The target was the septation regulator SpoVG from Heliobacterium.

Target sequence: MMVTNVKLKKFDAERKVKAVVSVTLDNAFVVHDIKVVESPKGLIVTMPSRKIRSGGYRDIAHPISQEAREMISKAVLDTFERAQIEGASTL

Starting nanobody, numbered sequentially rather than by an antibody scheme: QVQLQESGGGLVQPGGSLRLSCAASGTIISLYAMGWYRQAPGKERELVASIFSSGRTEYAESVEGRFTISRDNVKNTLYLQMNSLKPEDTAMYYCRDGIYDSWGQGTQVTVSS

This is the structural model for those sequences.
Amino acid sequence: MMVTNVKLKKFDAERKVKAVVSVTLDNAFVVHDIKVVESPKGLIVTMPSRKIRSGGYRDIAHPISQEAREMISKAVLDTFERAQIEGASTL
Amino acid sequence: QVQLQESGGGLVQPGGSLRLSCAASGTIISLYAMGWYRQAPGKERELVASIFSSGRTEYAESVEGRFTISRDNVKNTLYLQMNSLKPEDTAMYYCRDGIYDSWGQGTQVTVSS
């Protein structure tokens, strides 16, 4: 399983949620509402989730292996960081 | 507040070397992507080197193999080692934090005989 596309939908440098991202897997399946979120330890990637009746949240889609989690997170962060760095040069 | 201060520029002959420094405060540079940019007179500012949060680096084609971006996480300082300098490398050089969109004042690099 490979990430074959990453698309940034929102970009907000002033909020904890820095971007909303769509990831395409194997040119065949898209996961929407992945987020890049600022934390005290840097940027993290969160899966789309929905509020459940008990007041918590449950992921709608998530990686089930550490390898898959790292692959998705690195692809998302690389795309986000590149957009920030390259965007500055173009104003 | 993020503050960035570049230093290390100067006048150097073609083929020479310089090391630029960018001292940062108000952020932890190892957590985010950072870049070195340059602007020559009459030209647009261009990205010359990037270091990502992962530590991966990328370079503009015009400087590949001659410039090296690095950082010292203890000193919270970004570096640009510039070797084999050419007259076309003459520009004001800036560092930038990609997350907070902060720029330094710049440091002038002039390459001429």
């Amino acid at each position: 399983m490979m990430v074959t596309n990453v698309k940034l939908k929102k970009f907000d440098a002033e909020r904890k949620v820095k971007a909303v991202v769509s990831v395409t897997l194997d040119n065949a399946f898209v996961v929407h509402d992945i987020k890049v979120v600022e934390s005290p330890k840097g940027l993290i990637v969160t899966m789309p989730s929905r509020k459940i009746r008990s007041g918590g949240y449950r992921d709608i889609a998530h990686p089930i292996s550490q390898e898959a989690r790292e692959m998705i997170s690195k692809a998302v962060l690389d795309t986000f960081e590149r957009a920030q760095i390259e965007g500055a040069s173009t104003l | 507040q993020v503050q960035l201060q570049e230093s290390g520029g100067g006048l150097v002959q073609p083929g020479g070397s310089l090391r630029l420094s960018c001292a940062a405060s108000g952020t932890i540079i190892s957590l985010y992507a950072m870049g070195w940019y340059r602007q020559a007179p009459g030209k647009e500012r261009e990205l010359v080197a990037s270091i990502f949060s992962s530590g991966r680096t990328e370079y503009a084609e015009s400087v590949e193999g001659r410039f090296t971006i690095s950082r010292d996480n203890v000193k919270n300082t970004l570096y640009l080692q510039m070797n084999s300098l050419k007259p076309e490398d003459t520009a004001m050089y800036y560092c930038r934090d990609g997350i907070y969109d902060s720029w330094g004042q710049g440091t002038q690099v002039t390459v001429s005989s």

All structures and outcomes here were computed predictions, and no binding was measured.

The first variant combined p.Ser53Gln in CDR2 with p.Arg96Leu and p.Tyr100Phe in CDR3. Ser53 had hydrogen-bonded to target Glu81, Arg96 to the target's Gln84 backbone, and Tyr100 to target Glu38. Predicted engagement was greatly reduced relative to the starting design, which remained the incumbent. No reliable pose emerged. Leucine and phenylalanine side chains cannot hydrogen-bond, a plausible but unisolated cost.

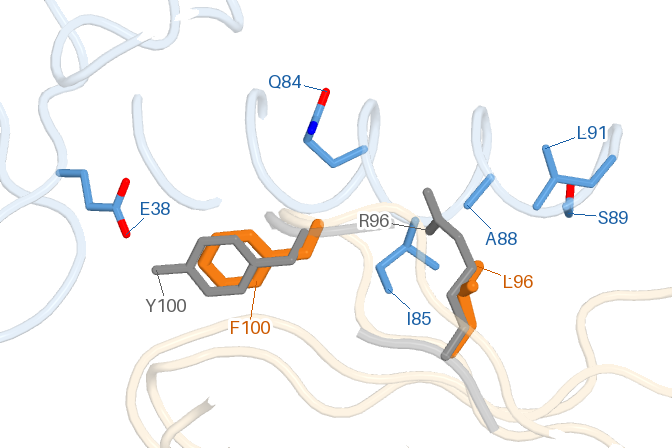
p.Arg96Leu and p.Tyr100Phe near target Glu38 and Gln84, with old side chains gray, new ones orange and target residues blue. In every panel, a dashed line is a polar contact in that particular model; the description keeps to bonds found in a majority of the models.

Next came p.Arg56Ser in CDR2, with p.Gly98Ala and p.Ile99Asp in CDR3. Arg56 had formed a salt bridge with target Asp78, Gly98 had hydrogen-bonded to target Gln84, and Ile99 had rested against target Leu43 and Phe80. Predicted affinity held steady, so the incumbent stayed. Ser56 hydrogen-bonded to target Lys74 and Asp78, while Ala98 and Asp99 met Gln84. These contacts perhaps offset bonds lost at binder positions 96 and 100.

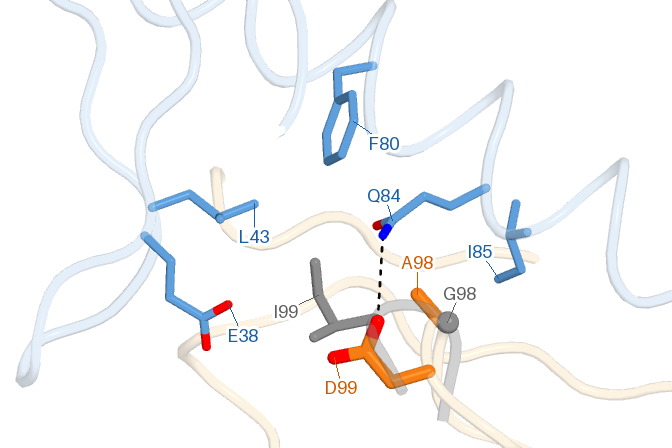
p.Ile99Asp and p.Gly98Ala near target Leu43, Phe80 and Gln84.

The changes p.Leu31Ser and p.Gly35Tyr in CDR1 accompanied p.Ile99Trp. Leu31 had lain against the target's Lys41–Gly42 loop, Gly35 had grazed target Ile85, and Ile99 had touched Leu43 and Phe80. The model indicated severely impaired binding, and the variant was dropped. It could not be placed confidently, possibly because the large rings lacked room.

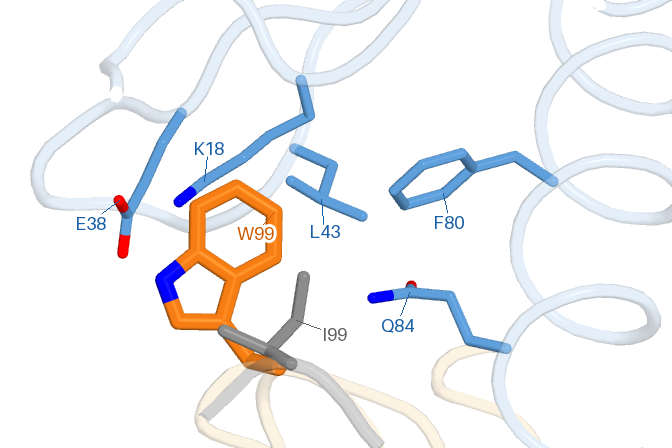
p.Ile99Trp overlaid on the earlier pose near target Leu43 and Phe80.

In CDR3, p.Tyr100His was paired with p.Asp101Asn. Tyr100 had hydrogen-bonded to Glu38 on a target strand, whereas Asp101 had no lasting contact. Predicted binding was enhanced, making this the incumbent. His100 kept the bond and Asn101 stayed free. A smaller ring or the loss of a negative charge might have helped, but the contacts did not say which.

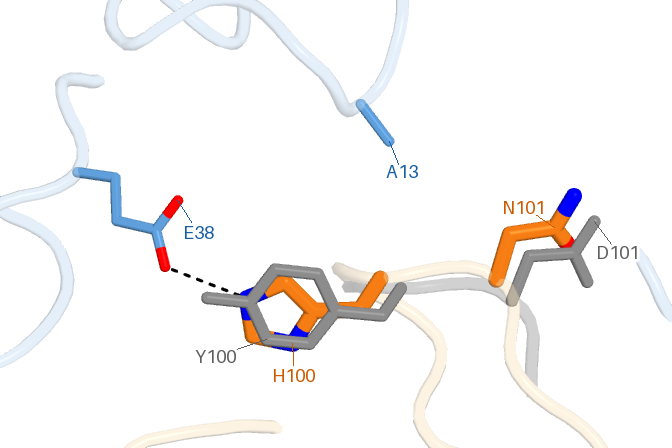
p.Tyr100His and p.Asp101Asn with target Ala13 and Glu38.

Then p.Gly98Ala was tried alone. In the incumbent, Gly98 only brushed Gln84 and Ile85 on the target helix. In the model the binder became better at binding, and the change was kept. Ala98 sat against both residues, and binder Ser50 and Phe52 also reached Ile85. The added methyl probably filled a small gap.

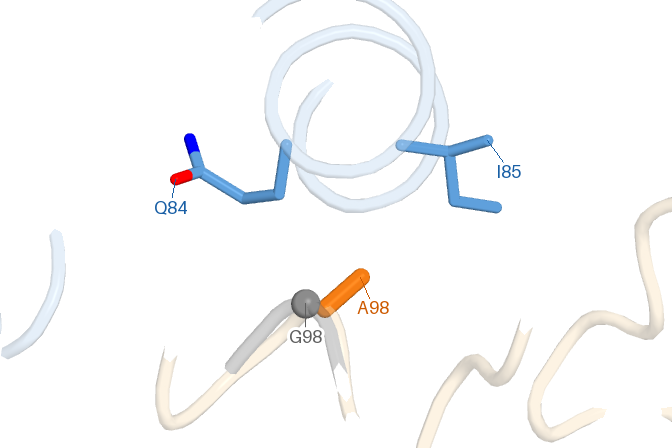
p.Gly98Ala beside target Gln84 and Ile85.

Two CDR1 changes followed, p.Leu31Gln and p.Ala33His. Leu31 had touched the target loop, and Ala33 target Glu81 and Ile85. The predicted complex was much weaker, and both were discarded. Gln31 gained hydrogen bonds to the loop backbone and His33 still touched the helix, but binder Tyr37, Leu47 and Ser50 lost Ile85. The larger histidine may have propped the surfaces apart.

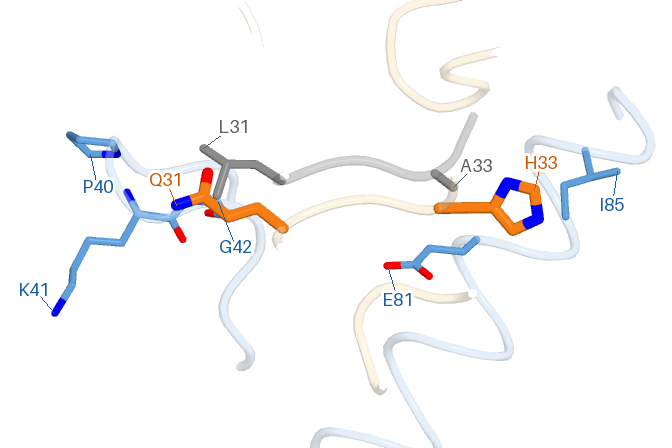
p.Leu31Gln and p.Ala33His near target Lys41, Gly42, Glu81 and Ile85.

Another variant joined p.Glu58Asp in CDR2 to p.Ala98Asp. Glu58 had formed a salt bridge with target Arg82, and Ala98 had nestled against Gln84 and Ile85. Predicted engagement dropped far below the incumbent's. No dependable pose was found. Burying a carboxylate beside hydrophobic Ile85 seemed a likely cost.

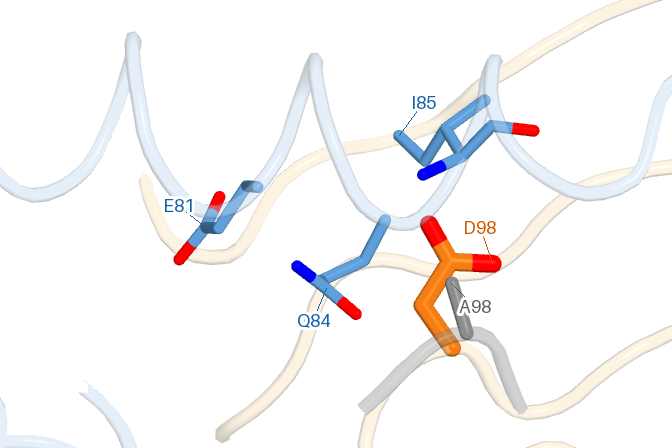
p.Ala98Asp overlaid on the earlier pose near target Glu81, Gln84 and Ile85.

The change p.Glu58Asp returned with p.Arg56Ser and p.Asn101Asp. Glu58 had paired with target Arg82, Arg56 had paired with target Asp78 despite nearby positive charges, and Asn101 had been free. Expected affinity stayed level, leaving the incumbent in place. Asp58 kept the salt bridge, while Ser56 and Asp101 made no stable contact. This tolerance pointed toward Asp98 as the preceding variant's problem.

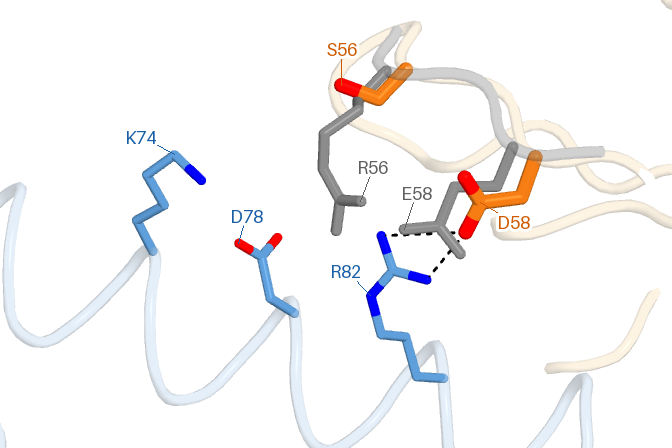
p.Arg56Ser and p.Glu58Asp near target Lys74, Asp78 and Arg82.

The reversion p.His100Tyr replaced a histidine that touched and hydrogen-bonded to target Glu38. Modelled binding was badly impaired, so histidine stayed. Tyr100 kept both interactions, but binder Tyr32 lost packing against Glu38, and Ile99 lost target Leu43 and Gln84. The longer side chain may have disturbed its neighbors, suggesting that histidine drove the earlier gain.

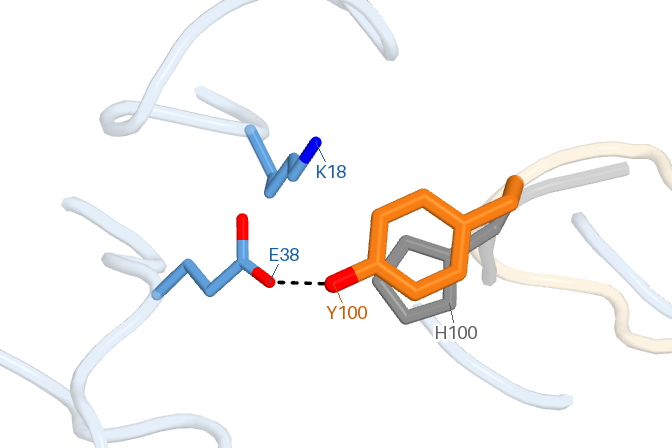
p.His100Tyr near target Lys18 and Glu38.

CDR2 then received p.Ser50Asp, p.Phe52Met and p.Ser53Glu. Ser50 had touched target Ile85, Phe52 had covered target Glu81, Arg82 and Ile85, and Ser53 had bonded to Glu81. Predicted binding was greatly diminished, and none was retained. The pose was uncertain. New acids beside Ile85 and Glu81, or the missing ring, could each have contributed.

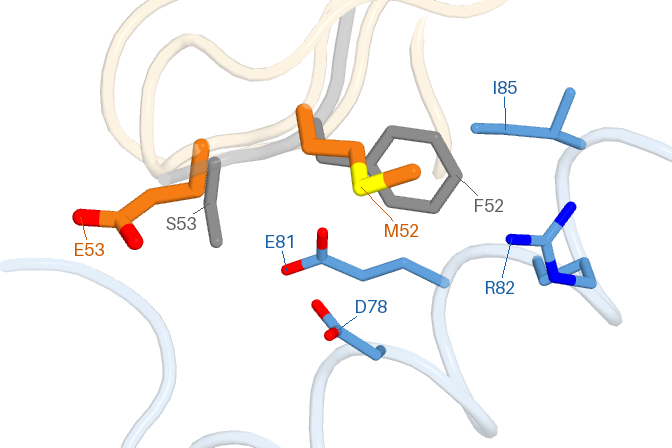
p.Ser53Glu and p.Phe52Met overlaid on the earlier pose near target Glu81, Arg82 and Ile85.

The next pair was p.Tyr32Glu in CDR1 and p.Ser53Asp. Tyr32 had hydrogen-bonded to target Glu38 and touched Gly42 and Leu43, while Ser53 had bonded to Glu81. The modelled binder appeared far worse, and the incumbent stood. Glu32 made only a hydrogen bond to the Leu43 backbone, and binder Leu31 lost the loop. Asp53 kept its backbone bond but faced Glu81's like charge, so repulsion probably compounded the lost packing.

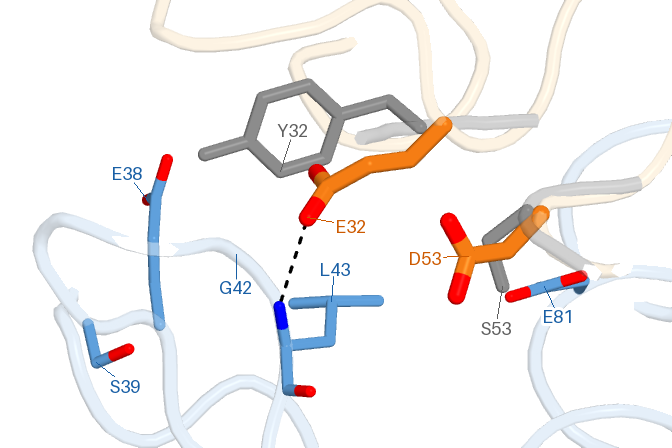
p.Tyr32Glu and p.Ser53Asp near target Glu38, Leu43 and Glu81.

With p.Ser53Thr came p.Arg96Gly. Ser53 had bonded to target Glu81, while Arg96 had bonded to the Gln84 backbone and touched target Ala88. The computed complex was weaker, and the pair was set aside. Thr53 preserved serine's bonds, but Gly96 lost its contacts and other CDR3 packing loosened, making arginine's removal the likelier cause.

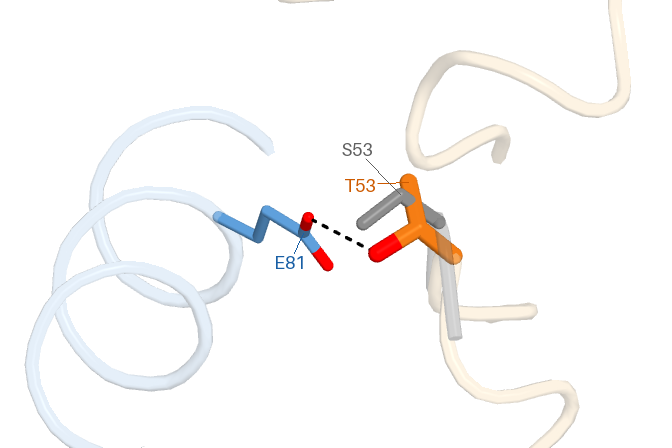
p.Ser53Thr beside target Glu81.

On its own, p.Ile99Asn replaced a side chain lying against target Leu43, Phe80 and Gln84. Predicted engagement was comparable to the incumbent's, and the change was not kept. Asn99 hydrogen-bonded to target Glu38 and Gln84, while binder His100 lost Glu38, apparently an even trade.

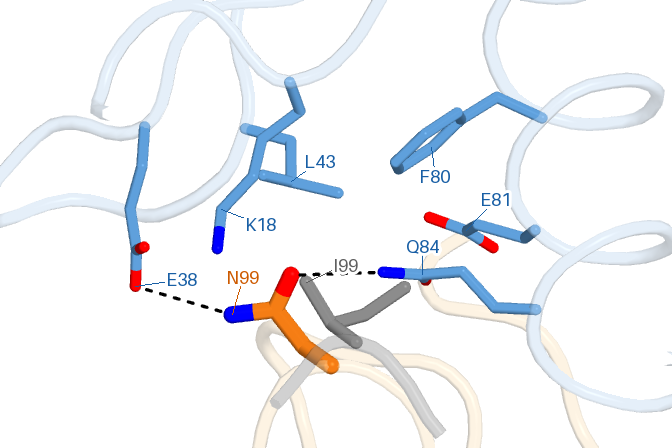
p.Ile99Asn among target Glu38, Leu43, Phe80 and Gln84.

The change p.Phe52Lys removed the ring covering target Glu81, Arg82 and Ile85. Predicted affinity fell sharply, so phenylalanine stayed. The pose shifted, and Lys52 touched only Glu81. A flexible, charged chain was probably a poor substitute for a broad nonpolar face.

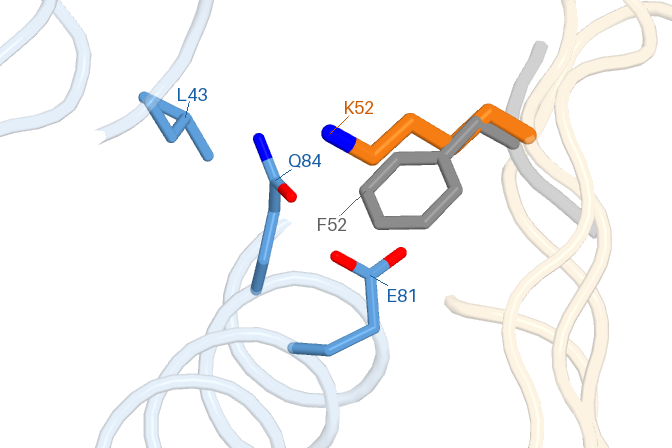
p.Phe52Lys near target Leu43, Glu81 and Gln84, with the old binder overlaid on the new pose.

Also in CDR2, p.Ser50Leu accompanied p.Glu58Ala. Ser50 had touched target Ile85, and Glu58 had paired with target Arg82. The model returned heavily impaired binding, and the incumbent remained. No trustworthy pose formed. Alanine could not make the salt bridge, and leucine may have crowded Ile85.

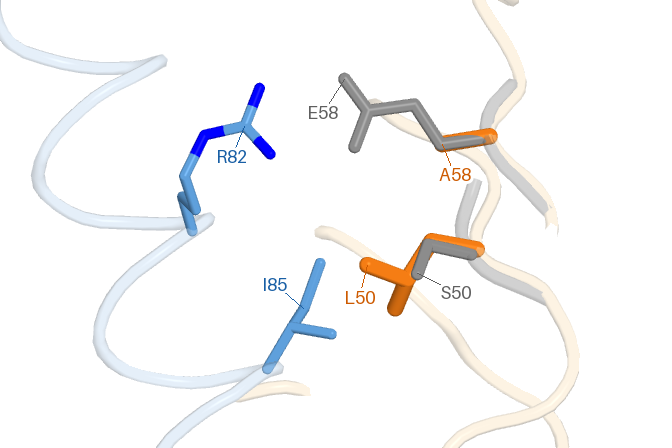
p.Ser50Leu and p.Glu58Ala overlaid on the earlier pose near target Arg82 and Ile85.

Then p.Ala33Leu was combined with p.Ser53Gly. Ala33 had sat against target Glu81 and Ile85, and Ser53 had bonded to Glu81. Computed binding was much diminished, and both were dropped. Gly53 lost its bonds. Leu33 kept its contacts, but binder Tyr37, Leu47 and Ser50 lost Ile85 just as with His33, again suggesting too much bulk.

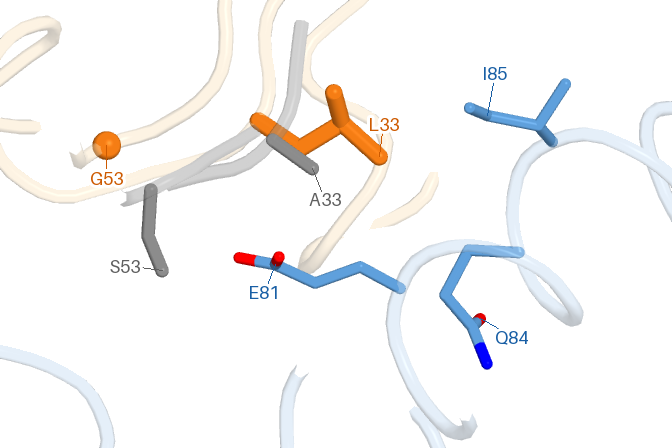
p.Ala33Leu and p.Ser53Gly near target Glu81, Gln84 and Ile85.

The single change p.Ser53Arg replaced the hydroxyl bonded to target Glu81. The modelled binder appeared no better or worse, so serine stayed. Arg53 kept the backbone bond, formed a salt bridge with Glu81 and touched target Leu77. Binder Arg56 lost its bridge to Asp78, however, perhaps cancelling the gain.

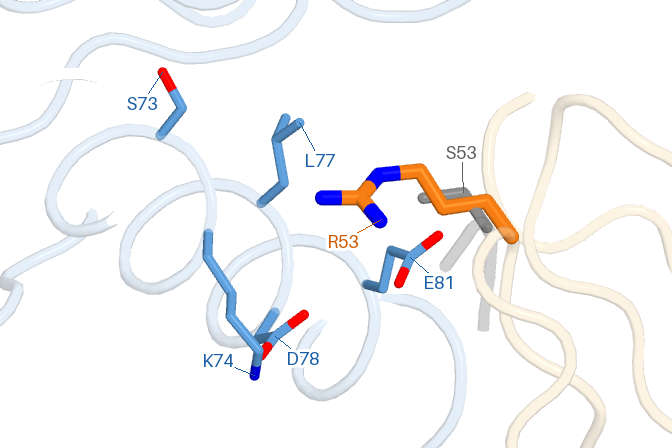
p.Ser53Arg near target Leu77, Asp78 and Glu81.

A further variant combined p.Leu31Phe, p.Arg56Ser and p.Ile99Asn. Leu31 had touched the target loop, Arg56 had paired with Asp78 close to target Lys74 and Arg82, and Ile99 had met Leu43, Phe80 and Gln84. The predicted complex was tighter, and this became the incumbent. Phe31 lay against the loop, and Asn99 took over Glu38 from binder His100 while also bonding to Gln84. Ser56 bonded to Lys74, and binder Ser54 to Asp78. Reduced repulsion and a broader ring may have helped, but no change could be credited alone.

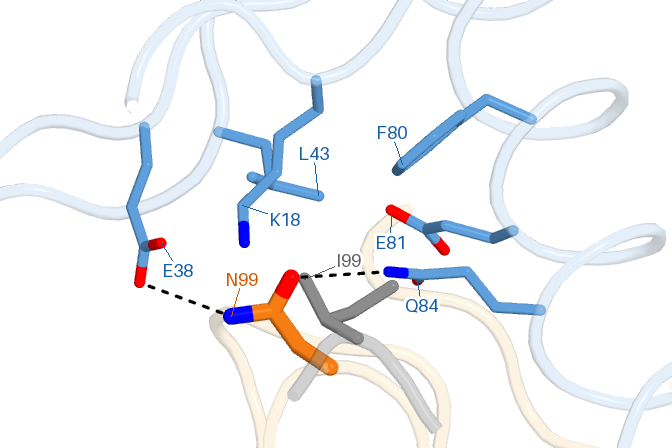
p.Ile99Asn near target Glu38, Phe80 and Gln84.

That variant was the best overall, predicted to bind far better than the start and with a confidently modelled interface. It carried p.Leu31Phe, p.Arg56Ser, p.Gly98Ala, p.Ile99Asn, p.Tyr100His and p.Asp101Asn.

Final sequence: QVQLQESGGGLVQPGGSLRLSCAASGTIISFYAMGWYRQAPGKERELVASIFSSGSTEYAESVEGRFTISRDNVKNTLYLQMNSLKPEDTAMYYCRDANHNSWGQGTQVTVSS

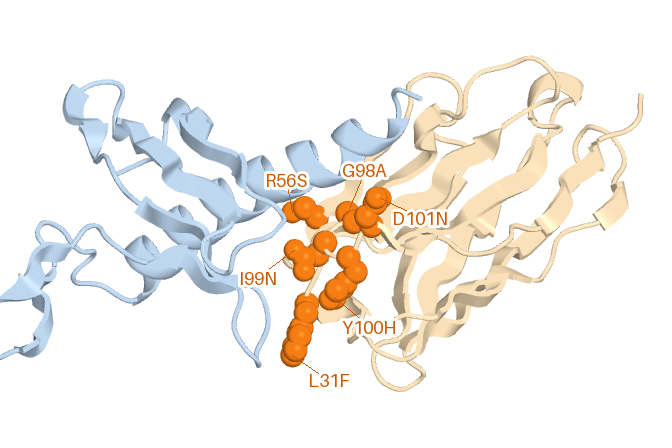
The final complex, with the target pale blue, the binder pale orange and changed side chains as orange spheres.

The predictions favored a close fit around target Ile85, with small binder residues at 33, 50 and 98, alanine beating glycine at 98, and framework Tyr37 and Leu47 in reach. Along the same helix, they favored Phe52, a hydrogen-bond donor at 53 for Glu81, an acid at 58 for Arg82, and Arg96 for the Gln84 backbone. Serine sufficed at 56. On the target's Glu38–Leu43 stretch, the preferred binder had a hydrophobic residue at 31, Tyr32, asparagine or isoleucine at 99, and histidine rather than tyrosine at 100. The predictions argued against bulk or acids beside Ile85, acids facing Glu38 or Glu81 from positions 32 and 53, and removal of the ring at 52.